How can a small helical protein grip a surface where oily side chains lie among charged ones? This site on an oxidoreductase offers phenylalanines and other nonpolar residues alongside lysines and glutamates, so a binder must balance shedding water against satisfying polar groups.

Target sequence: MYFKKINLKNKYALVTGAGKGLGRACAIALAEAGAIIIGLSRTKSDLDKLEKDIKKAKSKLIKIHCDVMDYSDLSEKLKKVKFIDVLVNNAGTNLPEPFEKVKQQSMNYLVDLNLKSAFNVAQLVVKKMLKNKKRGGSIINMSSQLGHVGMSGRNVYNMTKFGIEGLTKGMGVELANRNIRVNTVAPTFVETPMVKKFFKNKKFKKLALDGIPMGKAAKESDVATAVCFLASDAAAMITGTSILIDGGWTAK

Starting minibinder: MEDLARIRSRRGFFRYFFSRVQSFESDDDVREFLRYYRRARRNRHRFRPAVREALEFYIEVLEEVLSS

The predicted pose of the binder on its target:
Amino acid sequence: MYFKKINLKNKYALVTGAGKGLGRACAIALAEAGAIIIGLSRTKSDLDKLEKDIKKAKSKLIKIHCDVMDYSDLSEKLKKVKFIDVLVNNAGTNLPEPFEKVKQQSMNYLVDLNLKSAFNVAQLVVKKMLKNKKRGGSIINMSSQLGHVGMSGRNVYNMTKFGIEGLTKGMGVELANRNIRVNTVAPTFVETPMVKKFFKNKKFKKLALDGIPMGKAAKESDVATAVCFLASDAAAMITGTSILIDGGWTAK
Amino acid sequence: MEDLARIRSRRGFFRYFFSRVQSFESDDDVREFLRYYRRARRNRHRFRPAVREALEFYIEVLEEVLSS
Repeated sequence: MYFKKINLKNKYALVTGAGKGLGRACAIALAEAGAIIIGLSRTKSDLDKLEKDIKKAKSKLIKIHCDVMDYSDLSEKLKKVKFIDVLVNNAGTNLPEPFEKVKQQSMNYLVDLNLKSAFNVAQLVVKKMLKNKKRGGSIINMSSQLGHVGMSGRNVYNMTKFGIEGLTKGMGVELANRNIRVNTVAPTFVETPMVKKFFKNKKFKKLALDGIPMGKAAKESDVATAVCFLASDAAAMITGTSILIDGGWTAK
Repeated sequence: MEDLARIRSRRGFFRYFFSRVQSFESDDDVREFLRYYRRARRNRHRFRPAVREALEFYIEVLEEVLSS
């Protein structure tokens, strides 16, 4: 059989930033593919809402109320989790500022959240994966088209996403013989319900989409499906690389 | 309003504006941003010409979102 199904039955998938946006979408899609979800969020009510969605997908949510930047709390709470087969390192944010006006607080915050916390989560998860030798693992780091190209006014974010791409390559090489794969997904703009409202203005929509050869923003499902693929045995020979979900932005 | 005073081009303004829009979670975020932009319009002499002209467009976009 040459067609390998995306099947995550009996897999435990940890998603950081699971309560909103891409993290929520990825958690739901992984559940639809059969995984038990370990959802990590700073916001308890977001996890409660996510649990309803995961139950509709006929799966289970293990809730972790935690700030990924609090290493001590993160370490303690992850000790209680027996299995992690998939990690989606999604927690992160963007703070646009002109280069010469970037505040030290903004720079430190973005580095701490987007890069250092992702490293810390990945390290704790790899330790767990290595304790369960036969299970192996798949780590998907949420990157961006800005992990591959630059954009004015986004320099710290740009730096952190290139940093994630570098980390992914190093981990992918180092952990390959330990049955752990490490990859990124690198989306362009994602069309949220709010962005859809703004896109009703045709001039605004044209301005937003001008840089994307396919002429449309990514949907959350476009990203989440790629995450499910990378999490599954269908991606068994894929490690240390990036899946661009950018409608051709970076190829031009 | 220092963030708007730093913007030097229409392209830079669009990138700034759209970056903020991508973080909005509710119409309350839109209302707050519209209130900020209306205040900026009243103080438009502080900004470069590219910002002044584009400011009207973005106010209209924000108003359209709230009216739909």

Every structure and binding outcome here comes from computer prediction, not measurement. Each design makes replacements in the binder and is compared with the parent, the best design so far.

## Design 1

Q: Binder F14 lies against target F204, L207 and A208, S19 against P96, Q22 against F189, and V61 against F198, N201 and F204. Does the F14Y, S19F, Q22L, V61F variant lose predicted affinity?

A: Yes, a great deal, and the parent stays. No reliable bound arrangement emerges. Extra bulk may crowd the interface, but no single replacement can be blamed.

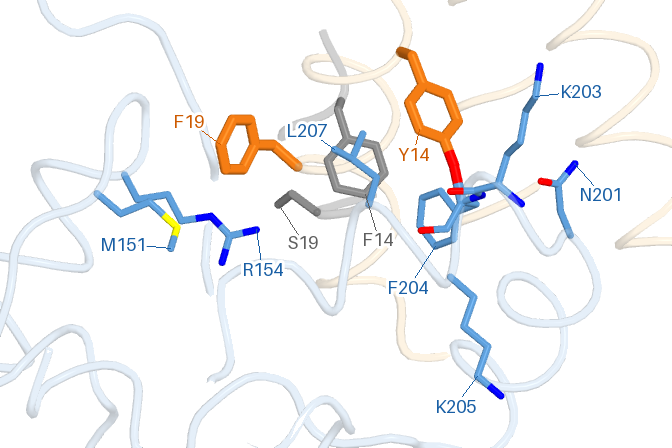
F14Y and S19F near target R154, F204 and L207, with old side chains gray, new ones orange and target residues blue. Throughout, dashed lines are the polar contacts of just the one model drawn; only those that persist from model to model count as bonds in the text.

## Design 2

Q: Binder F18 nestles among target F189, V195, F199, F204 and A208. F14 meets F204, L207 and A208, V21 touches F198, and R15 grazes M151 and R154. With F14W, R15I, F18M and V21T, is the binder predicted to become less sticky?

A: Yes, less sticky, so the parent stays. W14 and T21 keep their partners and I15 meets target S152, but M18 misses V195 and F199. Poorer nonpolar packing is possible, though the cause is not isolated.

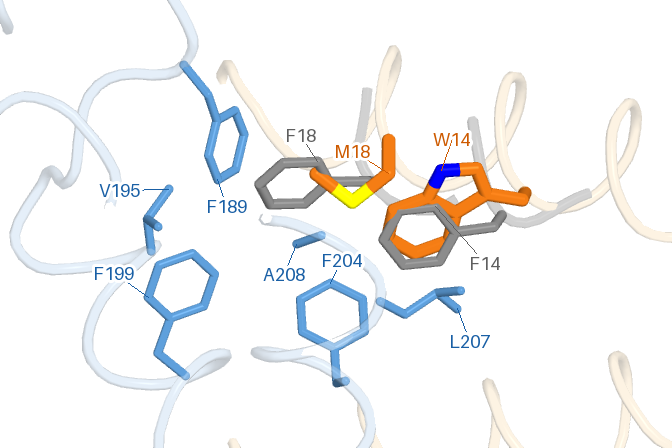
F18M and F14W beside target F189, F199 and F204.

## Design 3

Q: Binder R6 touches target K101, F18 sits in its nonpolar pocket, F24 covers M194 and F198, and D27 forms a salt bridge with K197. How would you describe the predicted impact of R6E, F18I, F24L and D27Y?

A: Negligible, most likely, and the parent stays. E6 only grazes target K101, I18 loses V195 and F199, and L24 loses M194. New hydrogen bonds, from binder Y27 to target K197 and S19 to N94, may compensate. Evidently a design can survive a less complete fit at position 18.

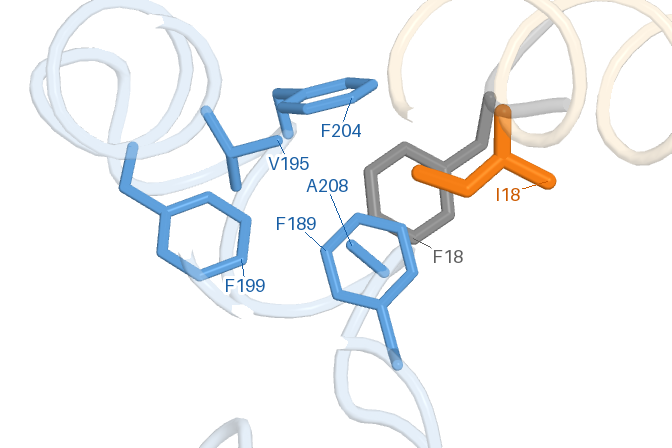
F18I among target F189, V195, F199 and F204.

## Design 4

Q: Binder F18 reaches target V195 within its pocket, while S68 just brushes K200. Does the F18Y, S68A variant lose predicted affinity?

A: Yes, and the parent stays. Y18 keeps the aromatic partners but loses V195, and A68 makes no lasting contact. Tyrosine's hydroxyl may be costly to bury among oily groups.

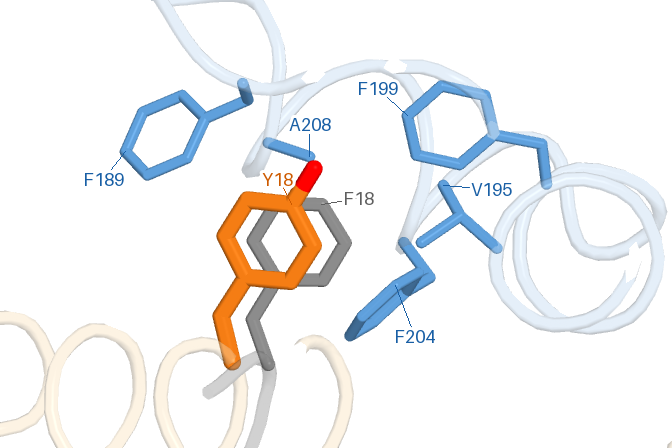
F18Y among target F189, V195 and F199.

## Design 5

Q: Binder F57 rests on target N201, K203 and F204, and E64 hydrogen-bonds to N201. With F57L and E64V, is the binder predicted to become less sticky?

A: Yes, and the parent stays. The complex is too uncertain to interpret. Giving up a broad ring, a hydrogen-bonding group or both could weaken the third helix's hold.

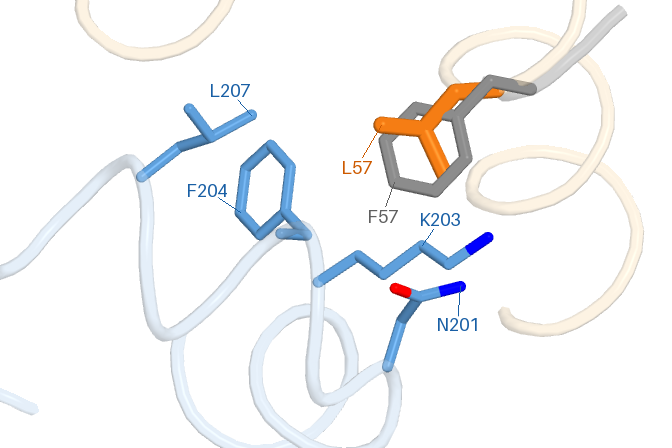
F57L near target N201, K203 and F204.

## Design 6

Q: Binder R15 lightly touches target M151 and R154, and S68 lightly touches K200. What is the predicted impact of R15D and S68Q?

A: Positive, most likely, and this becomes the parent. Q68 hydrogen-bonds to the target's K197 backbone and lies along K197 and K200, reaching where the shorter serine did not. Binder R11 gains a hydrogen bond to the target's L207 backbone. D15 has no stable contact, but removing a positive charge near target R154 may also help.

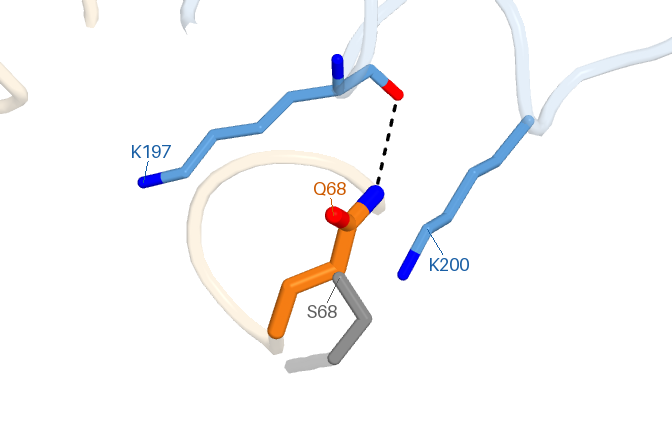
S68Q beside target K197 and K200.

## Design 7

Q: Binder F14 contacts target F204, L207 and A208, F24 covers M194 and F198, E25 pairs with K20, and S26 skims M194. Does the F14Y, F24N, E25D, S26H variant lose predicted affinity?

A: Yes, heavily, and the parent stays. No dependable binding geometry is found. Making positions 14 and 24 more polar probably suits their oily partners poorly, and the shorter D25 might miss the target lysine.

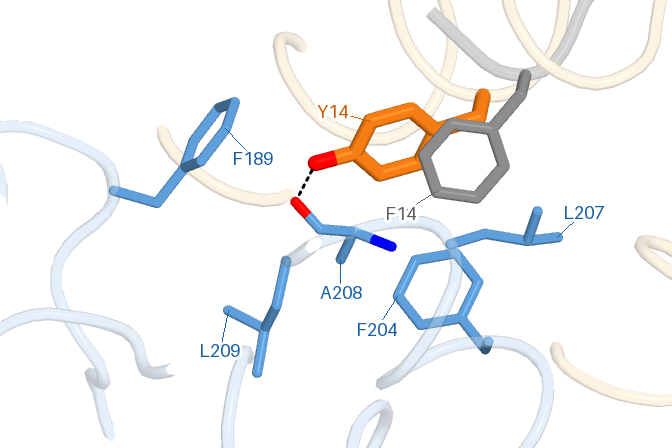
F14Y near target F204, L207 and A208.

## Design 8

Q: Binder F14 and V61 both touch target F204, V61 and V65 share F198, and Q68 bonds to the K197 backbone. With F14Y, V61Y, V65E and Q68L, is the binder predicted to become less sticky?

A: Yes, far less, and the parent stays. Its placement is again uncertain. Y61 may be too large, E65 puts charge where valine met a ring, and leucine's side chain cannot hydrogen-bond. F14Y recurs in these large losses, but never alone.

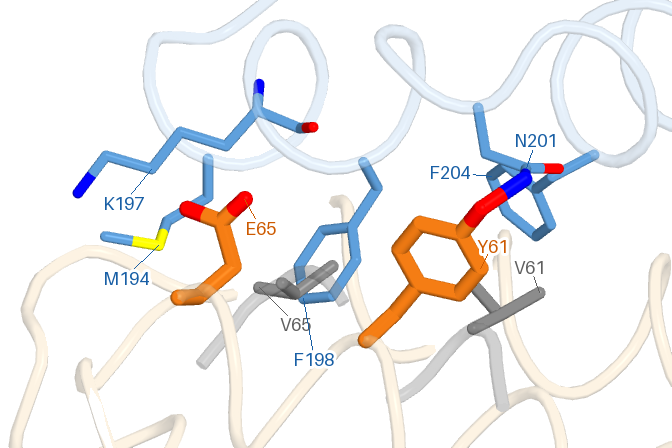
V61Y and V65E near target K197, F198 and F204.

## Design 9

Q: Binder R20 has no consistent partner, and Q22 leans on target F189. How would you describe the predicted impact of R20H and Q22E?

A: Negligible, most likely, so neither is kept. H20 meets target P96, while E22 keeps F189 and adds a salt bridge to R154. Water competes for charged groups, which may explain why the new pairing brings no net gain.

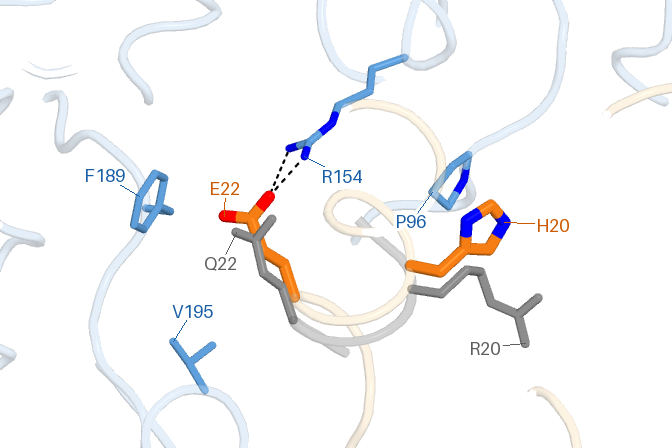
Q22E and R20H with target P96, R154 and F189.

## Design 10

Q: In the parent, binder R6 pairs with target E100 but sits close to the like-charged K101. S19 touches P96 and R154. Does the R6Y, S19G variant lose predicted affinity?

A: No, it gains affinity and becomes the parent. Y6 spreads over target P98, E100 and K101, plausibly because an uncharged ring suits a patch of mixed charge. G19 hardly touches the target but may let its neighbors approach: binder Y16 now meets P96, and D15 makes a backbone hydrogen bond with R154.

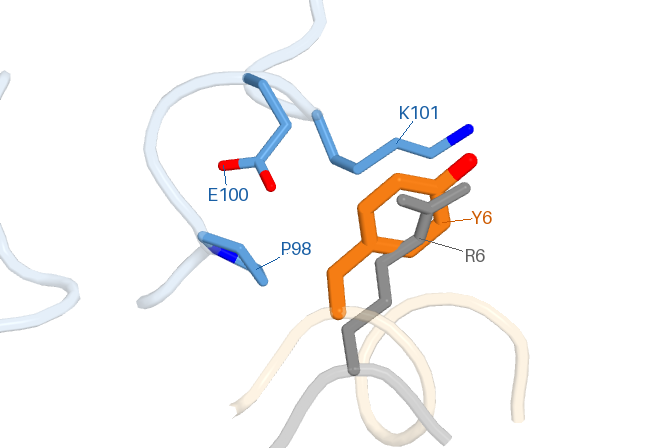
R6Y against target P98, E100 and K101.

## Design 11

Q: Binder E2 has no regular contact, and V21 sits on target F198. With E2S and V21Q, is the binder predicted to become less sticky?

A: Yes, much less, and the parent stays. S2 remains free and Q21 still touches F198, so the contacts alone do not explain it. Burying a polar amide against that ring is the likelier cost, consistent with the loss in the design carrying V21T.

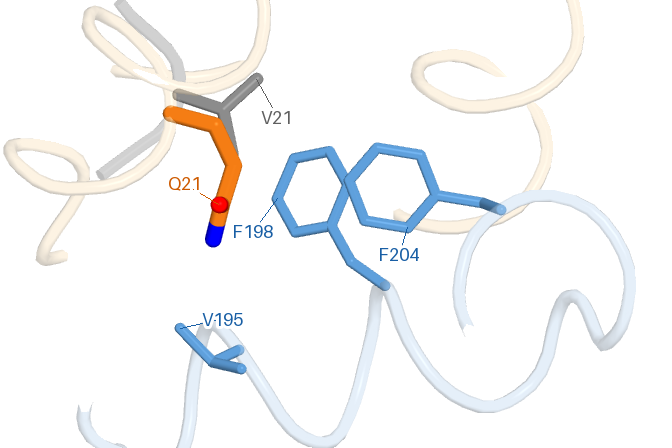
V21Q near target V195, F198 and F204.

## Design 12

Q: Binder F18 occupies the pocket lined by target F189, V195 and F199, and E25 lies against target K20. What is the predicted impact of F18Y and E25R?

A: Strongly negative, most likely, and the parent stays. Y18 again loses V195. R25 still touches K20 but brings positive charge near target R42. Repulsion may compound the cost of a buried hydroxyl.

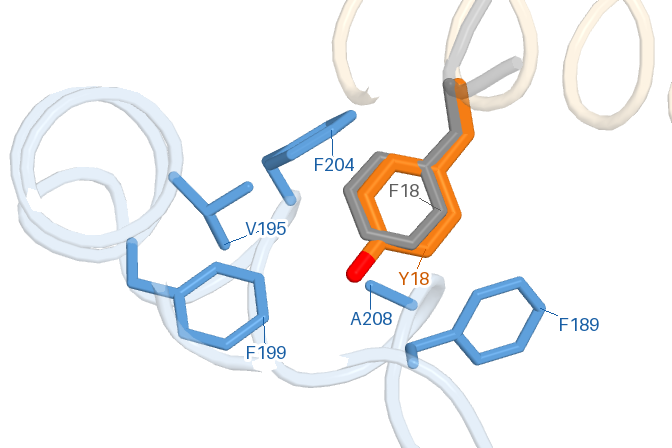
F18Y in the pocket of target F189, V195, F199 and F204.

## Design 13

Q: Binder A5 and S23 make no lasting contacts, R20 now touches target P96, and V61 meets F198 and F204. Does the A5P, R20H, S23Q, V61I variant lose predicted affinity?

A: No, it gains affinity and becomes the parent. H20 hydrogen-bonds to the target's P96 backbone, and Q23 bonds to T93 and touches N94. I61 adds N201, perhaps filling spare room with its extra carbon, while P5 stays free. Credit cannot be divided, and R20H earlier brought no gain alongside Q22E.

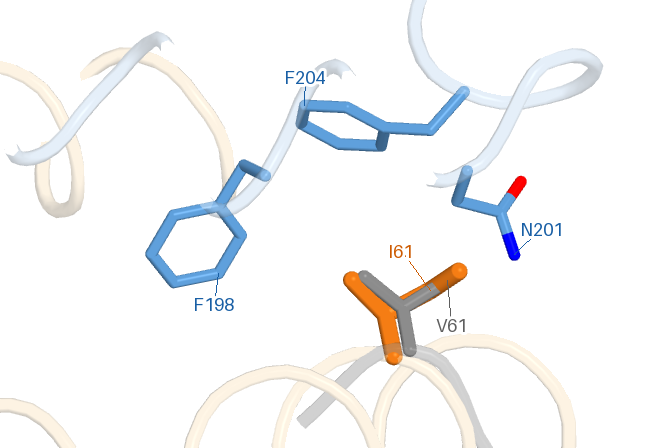
V61I against target F198, N201 and F204.

## Design 14

Q: Binder F18 fills its pocket, G19 skims target P96 and R154, S26 skims M194, and I61 touches F198, N201 and F204. With F18M, G19A, S26D and I61V, is the binder predicted to become less sticky?

A: Yes, and the parent stays. M18 loses target A208, V61 loses N201, and D26 changes little. A19 presses on P96 while binder H20 loses its hydrogen bond there, suggesting that even a methyl group may push the helix away.

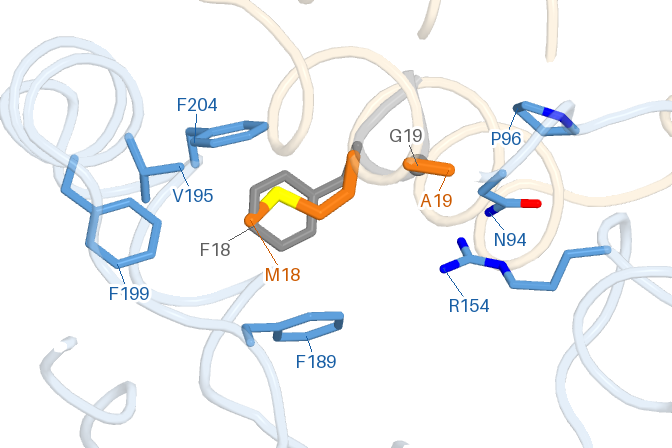
F18M and G19A with target P96, R154, F189 and F199.

## Design 15

Q: Binder H20 and Q68 hydrogen-bond to the target backbone at P96 and K197, respectively. How would you describe the predicted impact of H20R and Q68S?

A: Negative, most likely, and the parent stays. R20 touches P96 without the bond, and S68 has no stable contact. These reversions support the value of the backbone bonds without separating them.

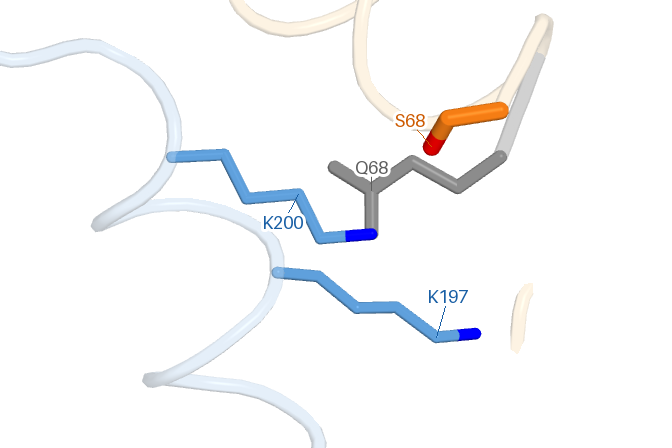
Q68S near target K197 and K200.

## Design 16

Q: Binder F57 now rests on target K203 and L207, and I61 on F198, N201 and F204. Does the F57Y, I61V variant lose predicted affinity?

A: Yes, and the parent stays. Y57 hydrogen-bonds to target N201 and the F204 backbone but leaves L207, and V61 keeps only F198. Binder Y6 also loses P98 and E100. The new bonds apparently fail to repay the lost packing.

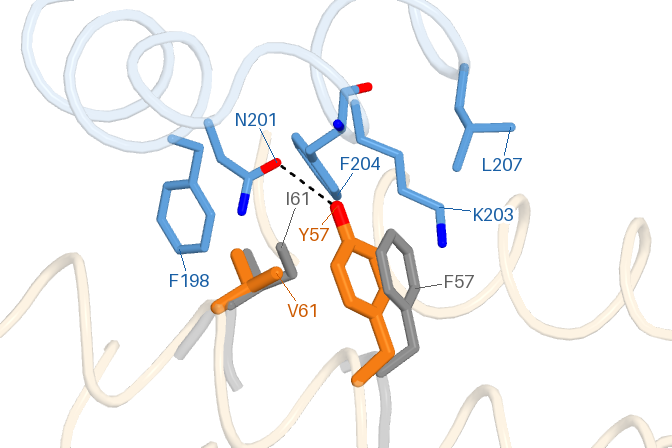
F57Y and I61V with target F198, N201, F204 and L207.

## What this target wants

Design 13 is the best overall, with a confidently modelled interface and far better predicted binding than the start. It carries A5P, R6Y, R15D, S19G, R20H, S23Q, V61I and S68Q.

Final sequence: MEDLPYIRSRRGFFDYFFGHVQQFESDDDVREFLRYYRRARRNRHRFRPAVREALEFYIEILEEVLSQ

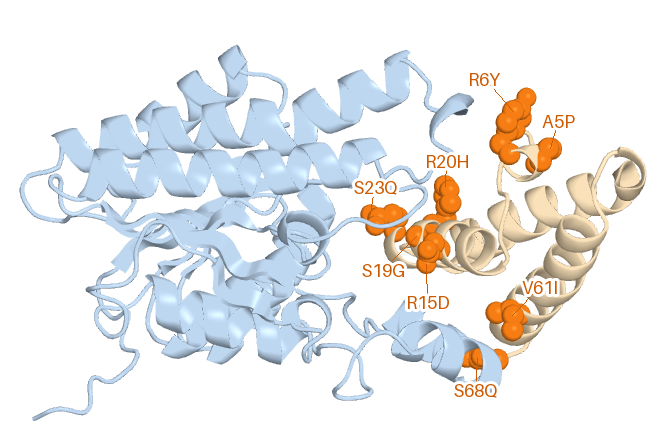
The whole final complex, with the target pale blue, the binder pale orange and side chains that differ from the start as orange spheres.

The predictions favor a nonpolar core over target F189, F198, F199 and F204. The binder supplies phenylalanines at 14, 17, 18, 24 and 57, valines at 21 and 65, and isoleucine at 61.

Around that core, they favor uncharged hydrogen-bonding side chains: binder H20 for the target's P96 backbone, Q23 for T93, and Q68 for the K197 backbone. Tyrosine at 6 and glycine at 19 do well together, and binder D27 and E64 keep their polar links to target K197 and N201.

Because replacements come in groups, the cautions are inferences. The predictions argue against added hydroxyls at binder 14, 18 and 57, polar side chains at 21, aromatic bulk at 61, and positive charge at 25. An extra salt bridge or hydrogen bond does not by itself improve predicted binding, particularly when nonpolar packing is lost.